# A minibinder against an Actinomycetes DUF1203 domain-containing protein

Target sequence: MTDTRTAYRITALSPALLDDVRAAATTERHCARGGEPLRCCLRDATPGEGLLLFGYEPPLPESPYREKGAVFAHAAPCPGPPRDLAYPADWYGRPQVLRAYDSRGRIHPASRQHDGRDPVAALAAVLAEPGVVLVHSRNVVYGCYMFAAAAG

Starting binder sequence: GIRVEVVSRTPTTATIRLRFPSREYAREVFSDGELLLDLQLRVAEVLRILAAEAGTGLSHPLIERLEITDEDGRPLLSPEETEEIYAKYFRGP

The site combined target strands and loops. The binder's helix 2 lay against target Pro95, Val140 and Val141, and the following loop ran past Tyr142. Helix 3 met target Arg33, Asp44 and Arg94, while the tail reached Leu53, Ala70 and Phe72. All structures and changes in binding here were computed, not measured.

## The tail and the helices behind it

The Tyr86→Leu + Tyr89→Trp + Gly92→Ser mutant was predicted to bind far worse than the starting design. It had no reliable docked position. Binder Tyr86 had only grazed target Arg33, but Tyr89 had rested on Arg94 and Gly92's backbone had hydrogen-bonded to Asn139. The tail may have needed glycine's flexibility, though no mutation was tested alone.

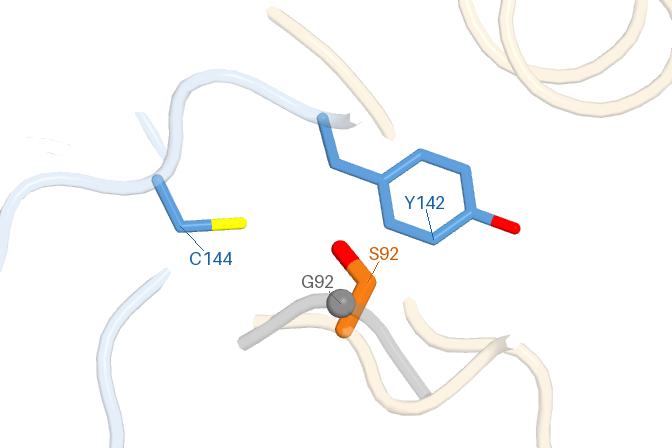
Binder Gly92→Ser near target Tyr142 and Cys144, with the old side chain gray, the new one orange and target residues blue. In every panel, a dashed line is a polar contact in that particular model; the text goes by what most predictions agree on, which may be fewer bonds.

In simulations, Gln40→Leu + Leu41→Ile + Pro93→Leu bound much less favorably than the starting design. Binder Gln40 and Leu41 had covered target Val140, while Pro93 had nestled against Leu53, Ala70 and Phe72. The replacements were all hydrophobic, yet no convincing complex emerged, suggesting that shape mattered too.

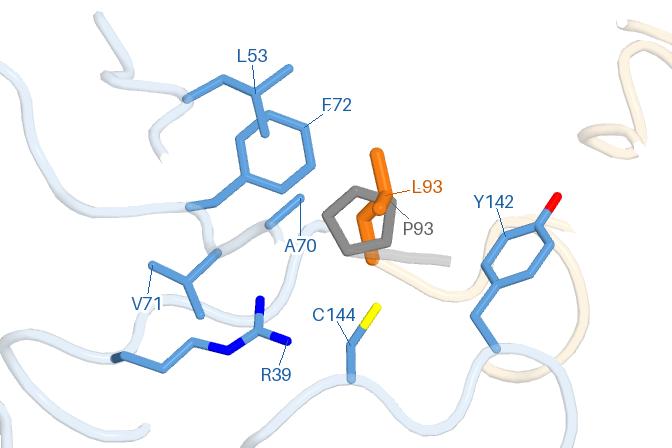
Binder Pro93→Leu with target Arg39, Leu53, Ala70, Val71 and Phe72.

The predicted effect of Gly33→Pro + Gly92→Pro + Pro93→Glu on binding was detrimental. The binder's placement became uncertain. Its Gly33 had merely brushed target Pro95 and Asp115. Proline at 92 would restrict the backbone that bonded to target Asn139, and glutamate at 93 would bring charge to a nonpolar patch.

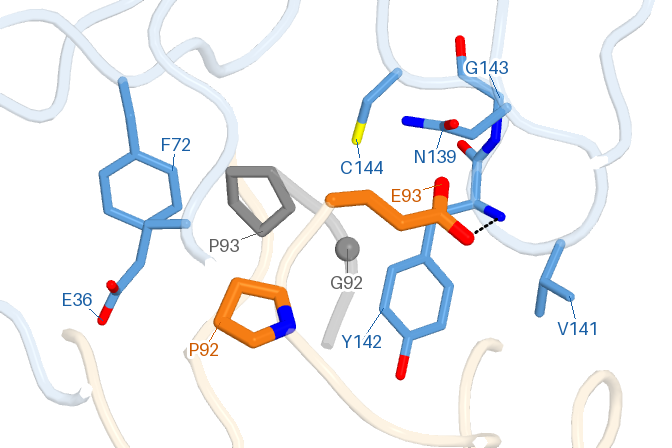
Binder Pro93→Glu + Gly92→Pro near target Glu36, Phe72, Asn139 and Tyr142.

The Glu34→Lys + Phe90→Leu mutant was expected to bind far worse. Binder Glu34 had scarcely reached target Asp115, whereas Phe90 had leaned on Val141. Leucine may have covered that valine less well, but without a dependable model of the complex, the lysine could not be cleared.

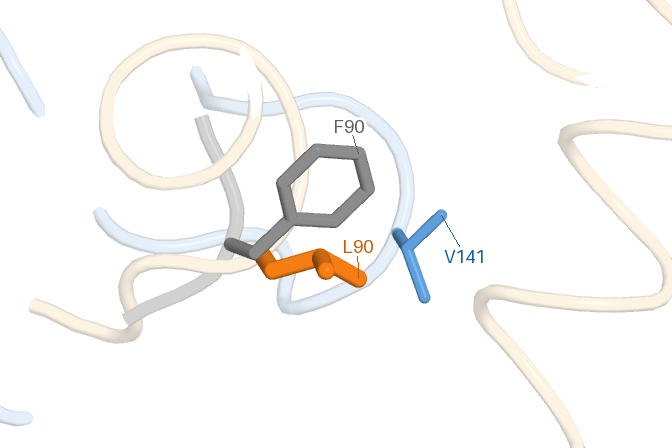
Binder Phe90→Leu beside target Val141.

Modelled with the target, Leu62→Tyr + Phe90→Arg bound much less favorably than the starting design. Again, docking was unresolved. Binder Leu62 had been marginal against target Tyr142, so the lost ring over Val141 was a plausible cause, in keeping with the previous mutant.

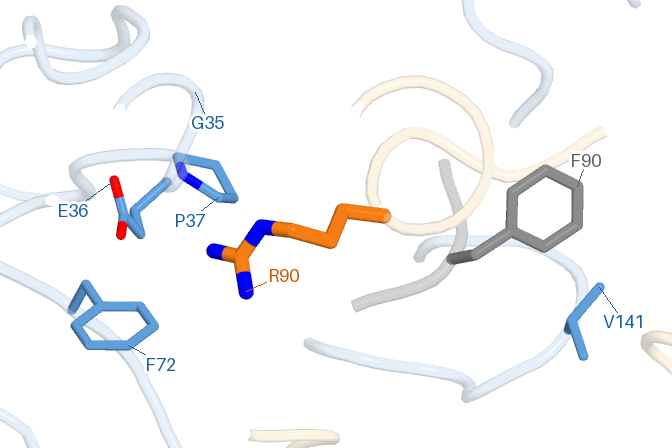
Binder Phe90→Arg with target Glu36, Pro37, Phe72 and Val141.

The computed effect of Glu83→Asp + Pro93→Trp was strongly detrimental. No trustworthy binding mode remained. The shorter aspartate might have struggled to keep binder Glu83's salt bridge to target Arg33, and tryptophan might have been too bulky for Pro93's niche.

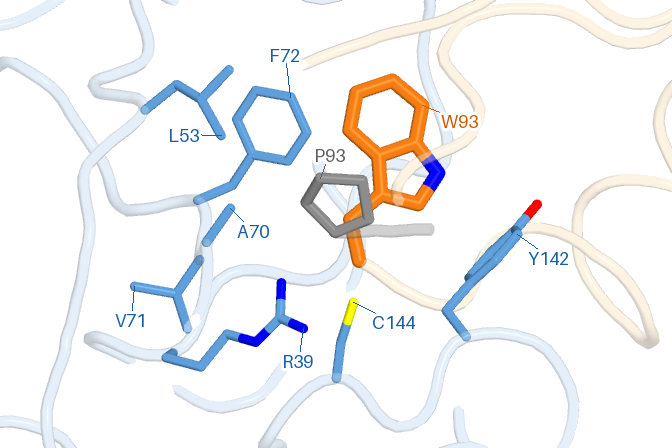
Binder Pro93→Trp among target Arg39, Leu53, Ala70 and Phe72.

## Helix 2 and the charged contacts

The Glu34→Ser + Glu45→Arg mutant was predicted to bind far better. Binder Ser34 hydrogen-bonded to target Asp115, which glutamate had hardly reached, and removing an acid near another acid probably helped. Position 45 made no lasting contact either way, although its charge reversal could have contributed. Both mutations were carried forward.

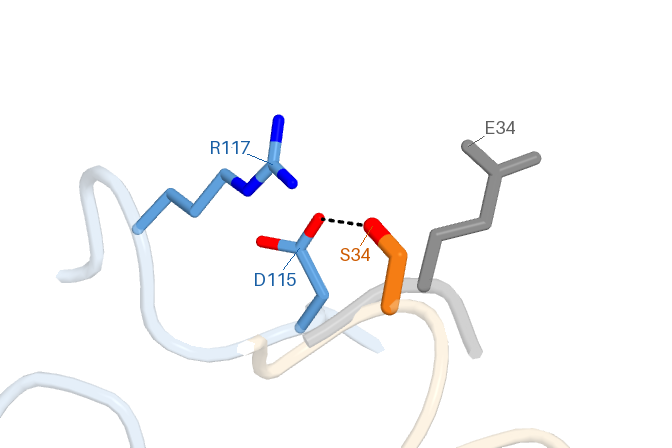
Binder Glu34→Ser with target Asp115 and Arg117.

In simulations, Asp32→Gly + Leu37→Glu + Leu41→Met bound much less favorably than the best design so far. The binder lost Asp32's salt bridge to target Arg117 and Leu37's packing on Pro95 and Val140, while Met41 only skimmed Val141. It shifted toward target Glu28 and Gly69, and its Ser34, Leu36 and Gln40 lost contacts too. A charge at 37 probably suited the nonpolar surface poorly.

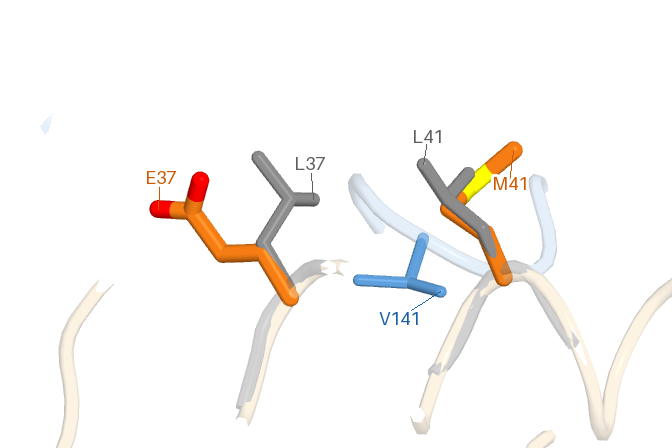
Binder Leu37→Glu + Leu41→Met near target Val141, with the old binder overlaid on the new pose.

The predicted effect of Lys88→Asn + Arg91→Trp was severely detrimental. The binder could not be placed with confidence. Its Lys88 had paired with target Asp44, and Arg91 had paired with Glu36 while lying against Phe72. Neutral replacements could form neither salt bridge, a likely reason for the loss.

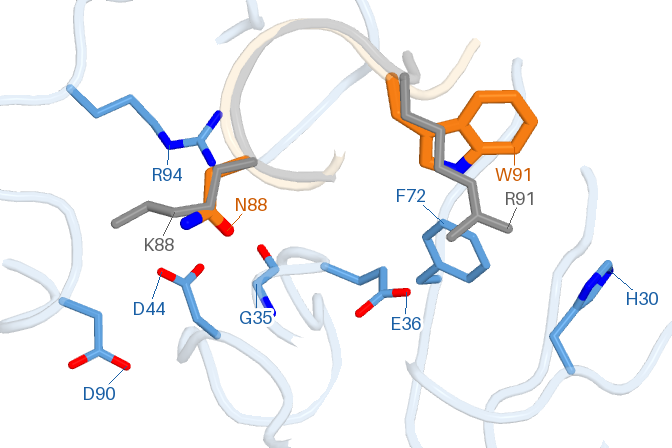
Binder Lys88→Asn + Arg91→Trp, overlaid on the earlier pose, with target Glu36, Asp44, Phe72 and Arg94.

The Leu36→Met + Leu47→Gln mutant was expected to bind far worse. Its docking was indeterminate. The two binder leucines had rested on target Pro95 and Tyr142, respectively, and a floppier methionine and a polar glutamine presumably covered those rings less well.

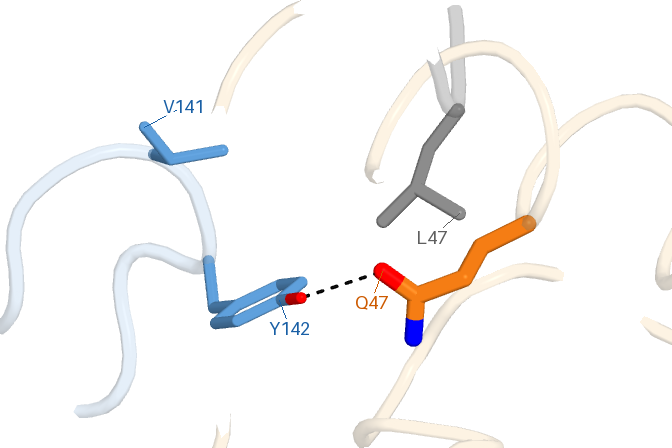
Binder Leu47→Gln beside target Val141 and Tyr142.

Modelled in the complex, Ser34→Glu + Glu83→Lys + Lys88→Ile bound much less favorably than the best design so far. No credible arrangement was found. The mutations removed the binder's serine partner for target Asp115, put a positive charge where Glu83 had faced Arg33, and took away the lysine that paired with Asp44. Any of these could have hurt.

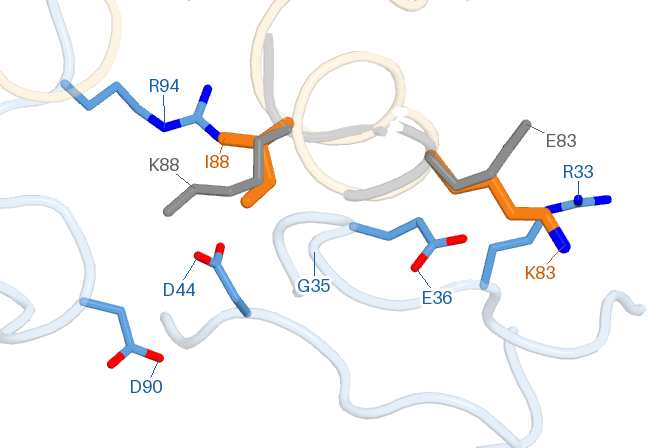
Binder Lys88→Ile + Glu83→Lys, overlaid on the earlier pose, with target Arg33, Asp44 and Arg94.

The computed effect of Leu37→Lys + Leu41→Tyr + Tyr89→Asp was strongly detrimental. Binder Lys37 let go of target Pro95 and Val140, Tyr41 moved to Val141, and Asp89 left Arg94 to graze Tyr142. The binder slid toward target Glu28 and Lys68. A similar shift had accompanied Glu37, hinting that neither charge suited this position, though Leu41 changed both times.

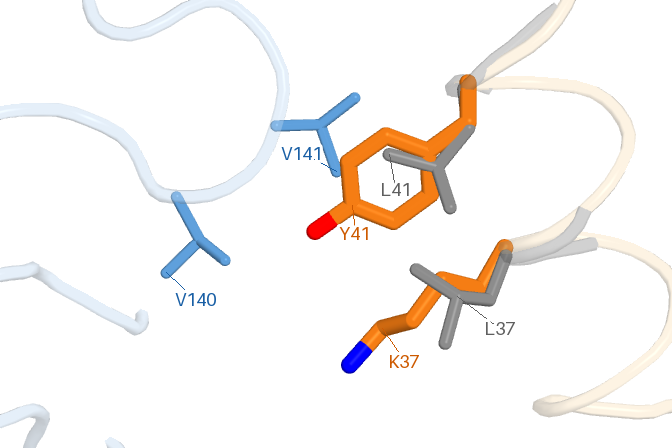
Binder Leu37→Lys + Leu41→Tyr near target Val140 and Val141, with the old binder overlaid on the new pose.

## The middle loop and surrounding positions

The Arg42→Gln + Pro61→Phe + Asp72→Arg mutant was predicted to bind better. Binder positions 42 and 72 stayed clear of the target. Phe61 made only glancing contact with target Tyr142, where proline had formed a backbone hydrogen bond, and binder Lys88 lost its backbone bond to Arg94. The contacts did not explain the gain. All three mutations were kept.

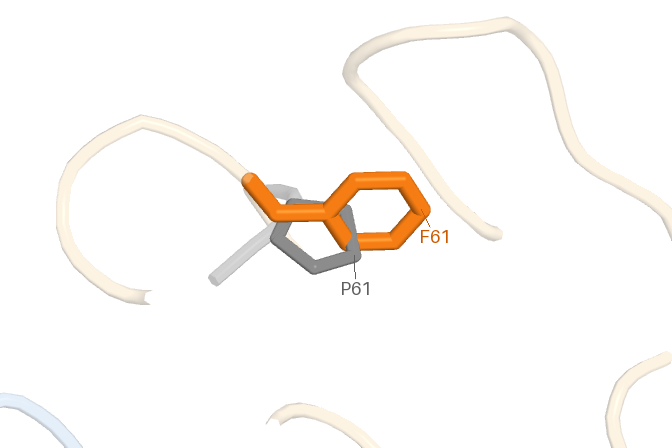
Binder Pro61→Phe, with no target residue close enough to draw.

In simulations, Leu37→Ile + Lys88→Ile bound much less favorably than the best design so far. Binder Ile37 kept target Pro95 but traded Val140 for Gln113 and Asp115, and Ser34 lost its hydrogen bond. Ile88 packed against target Arg94, where lysine had placed a like charge, and binder Tyr89 gained Pro95. That apparently did not compensate, perhaps because isoleucine covered Val140 poorly or lysine's charge was useful near Asp44.

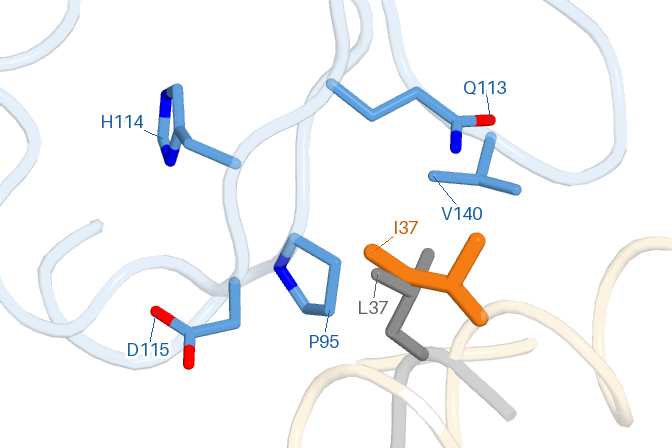
Binder Leu37→Ile with target Pro95, Gln113, Asp115 and Val140.

The predicted effect of Ile2→Val + Asp38→Pro was favorable. Neither binder position held a steady target contact before or after, and Ser34's hydrogen bond to target Asp115 disappeared, so that bond seemed dispensable. Proline may have reshaped helix 2, but the contacts left the gain unexplained. Both mutations were carried forward.

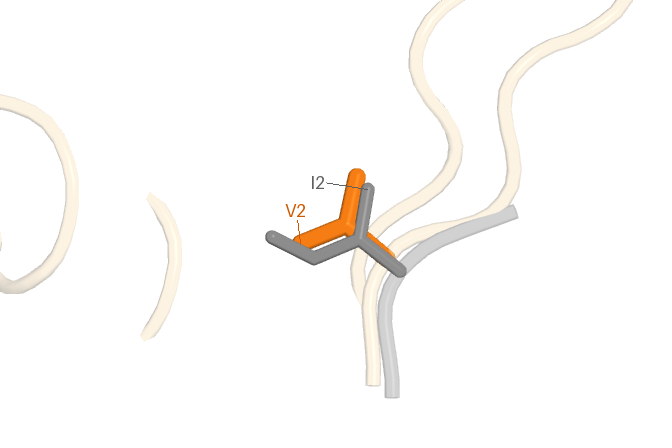
Binder Ile2→Val, with no target residue near enough to show.

The Leu58→Ala + Tyr86→Lys mutant was expected to bind worse. Binder Leu58 had packed against target Tyr142, which the small alanine did not reach, although His60 and Leu62 moved in. Position 86 was out of contact either way, but nearby Glu83 lost its salt bridge to target Arg33, and Ala87 left Gly35 and Glu36. Helix 3 may have been disturbed.

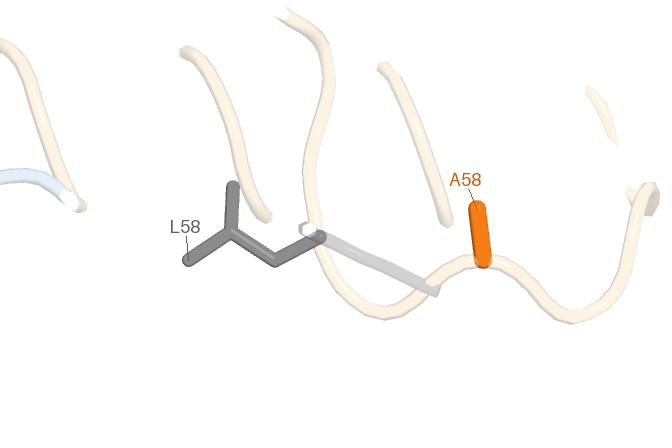
Binder Leu58→Ala, with the old binder overlaid on the new pose and no target residue close enough to draw.

## The whole interface

The best design overall carried Ile2→Val + Glu34→Ser + Asp38→Pro + Arg42→Gln + Glu45→Arg + Pro61→Phe + Asp72→Arg. It was predicted to bind far better than the starting design, with a confidently modelled interface.

Final binder sequence: GVRVEVVSRTPTTATIRLRFPSREYAREVFSDGSLLLPLQLQVARVLRILAAEAGTGLSHFLIERLEITDERGRPLLSPEETEEIYAKYFRGP

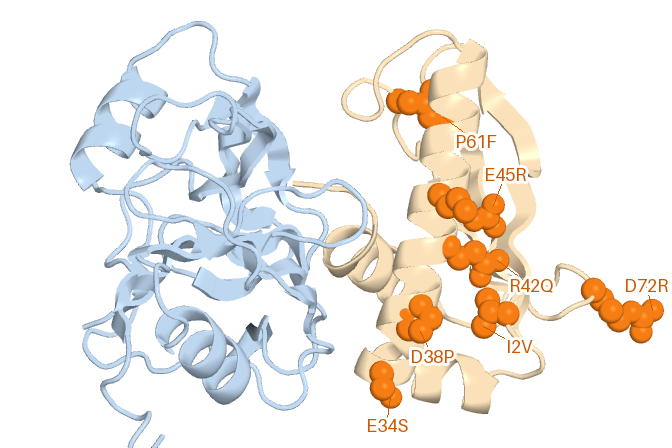
The final complex, with the target pale blue, the binder pale orange and side chains differing from the start as orange spheres.

Because mutations came in groups, single-position preferences remained inferences. The predictions favored hydrophobic cover for target Pro95, Val140, Val141 and Tyr142, supplied by binder Leu36, Leu37, Leu41, Leu47, Leu58 and Phe90, with help from Gln40. Backbone hydrogen bonds from binder positions 61 and 63 also held Tyr142 in the final model. The tail did best with a flexible Gly92 at target Asn139 and a compact Pro93 against Leu53, Ala70 and Phe72.

Around that core, the predictions favored complementary charges: binder Glu83 for target Arg33, Lys88 for Asp44 and Arg91 for Glu36. They also favored Tyr89 against target Arg94 and a small, neutral residue at binder position 34 beside Asp115. They argued against charge at binder position 37, bulk or charge at 93, removing the ring at 90, and neutralizing or reversing those salt bridges.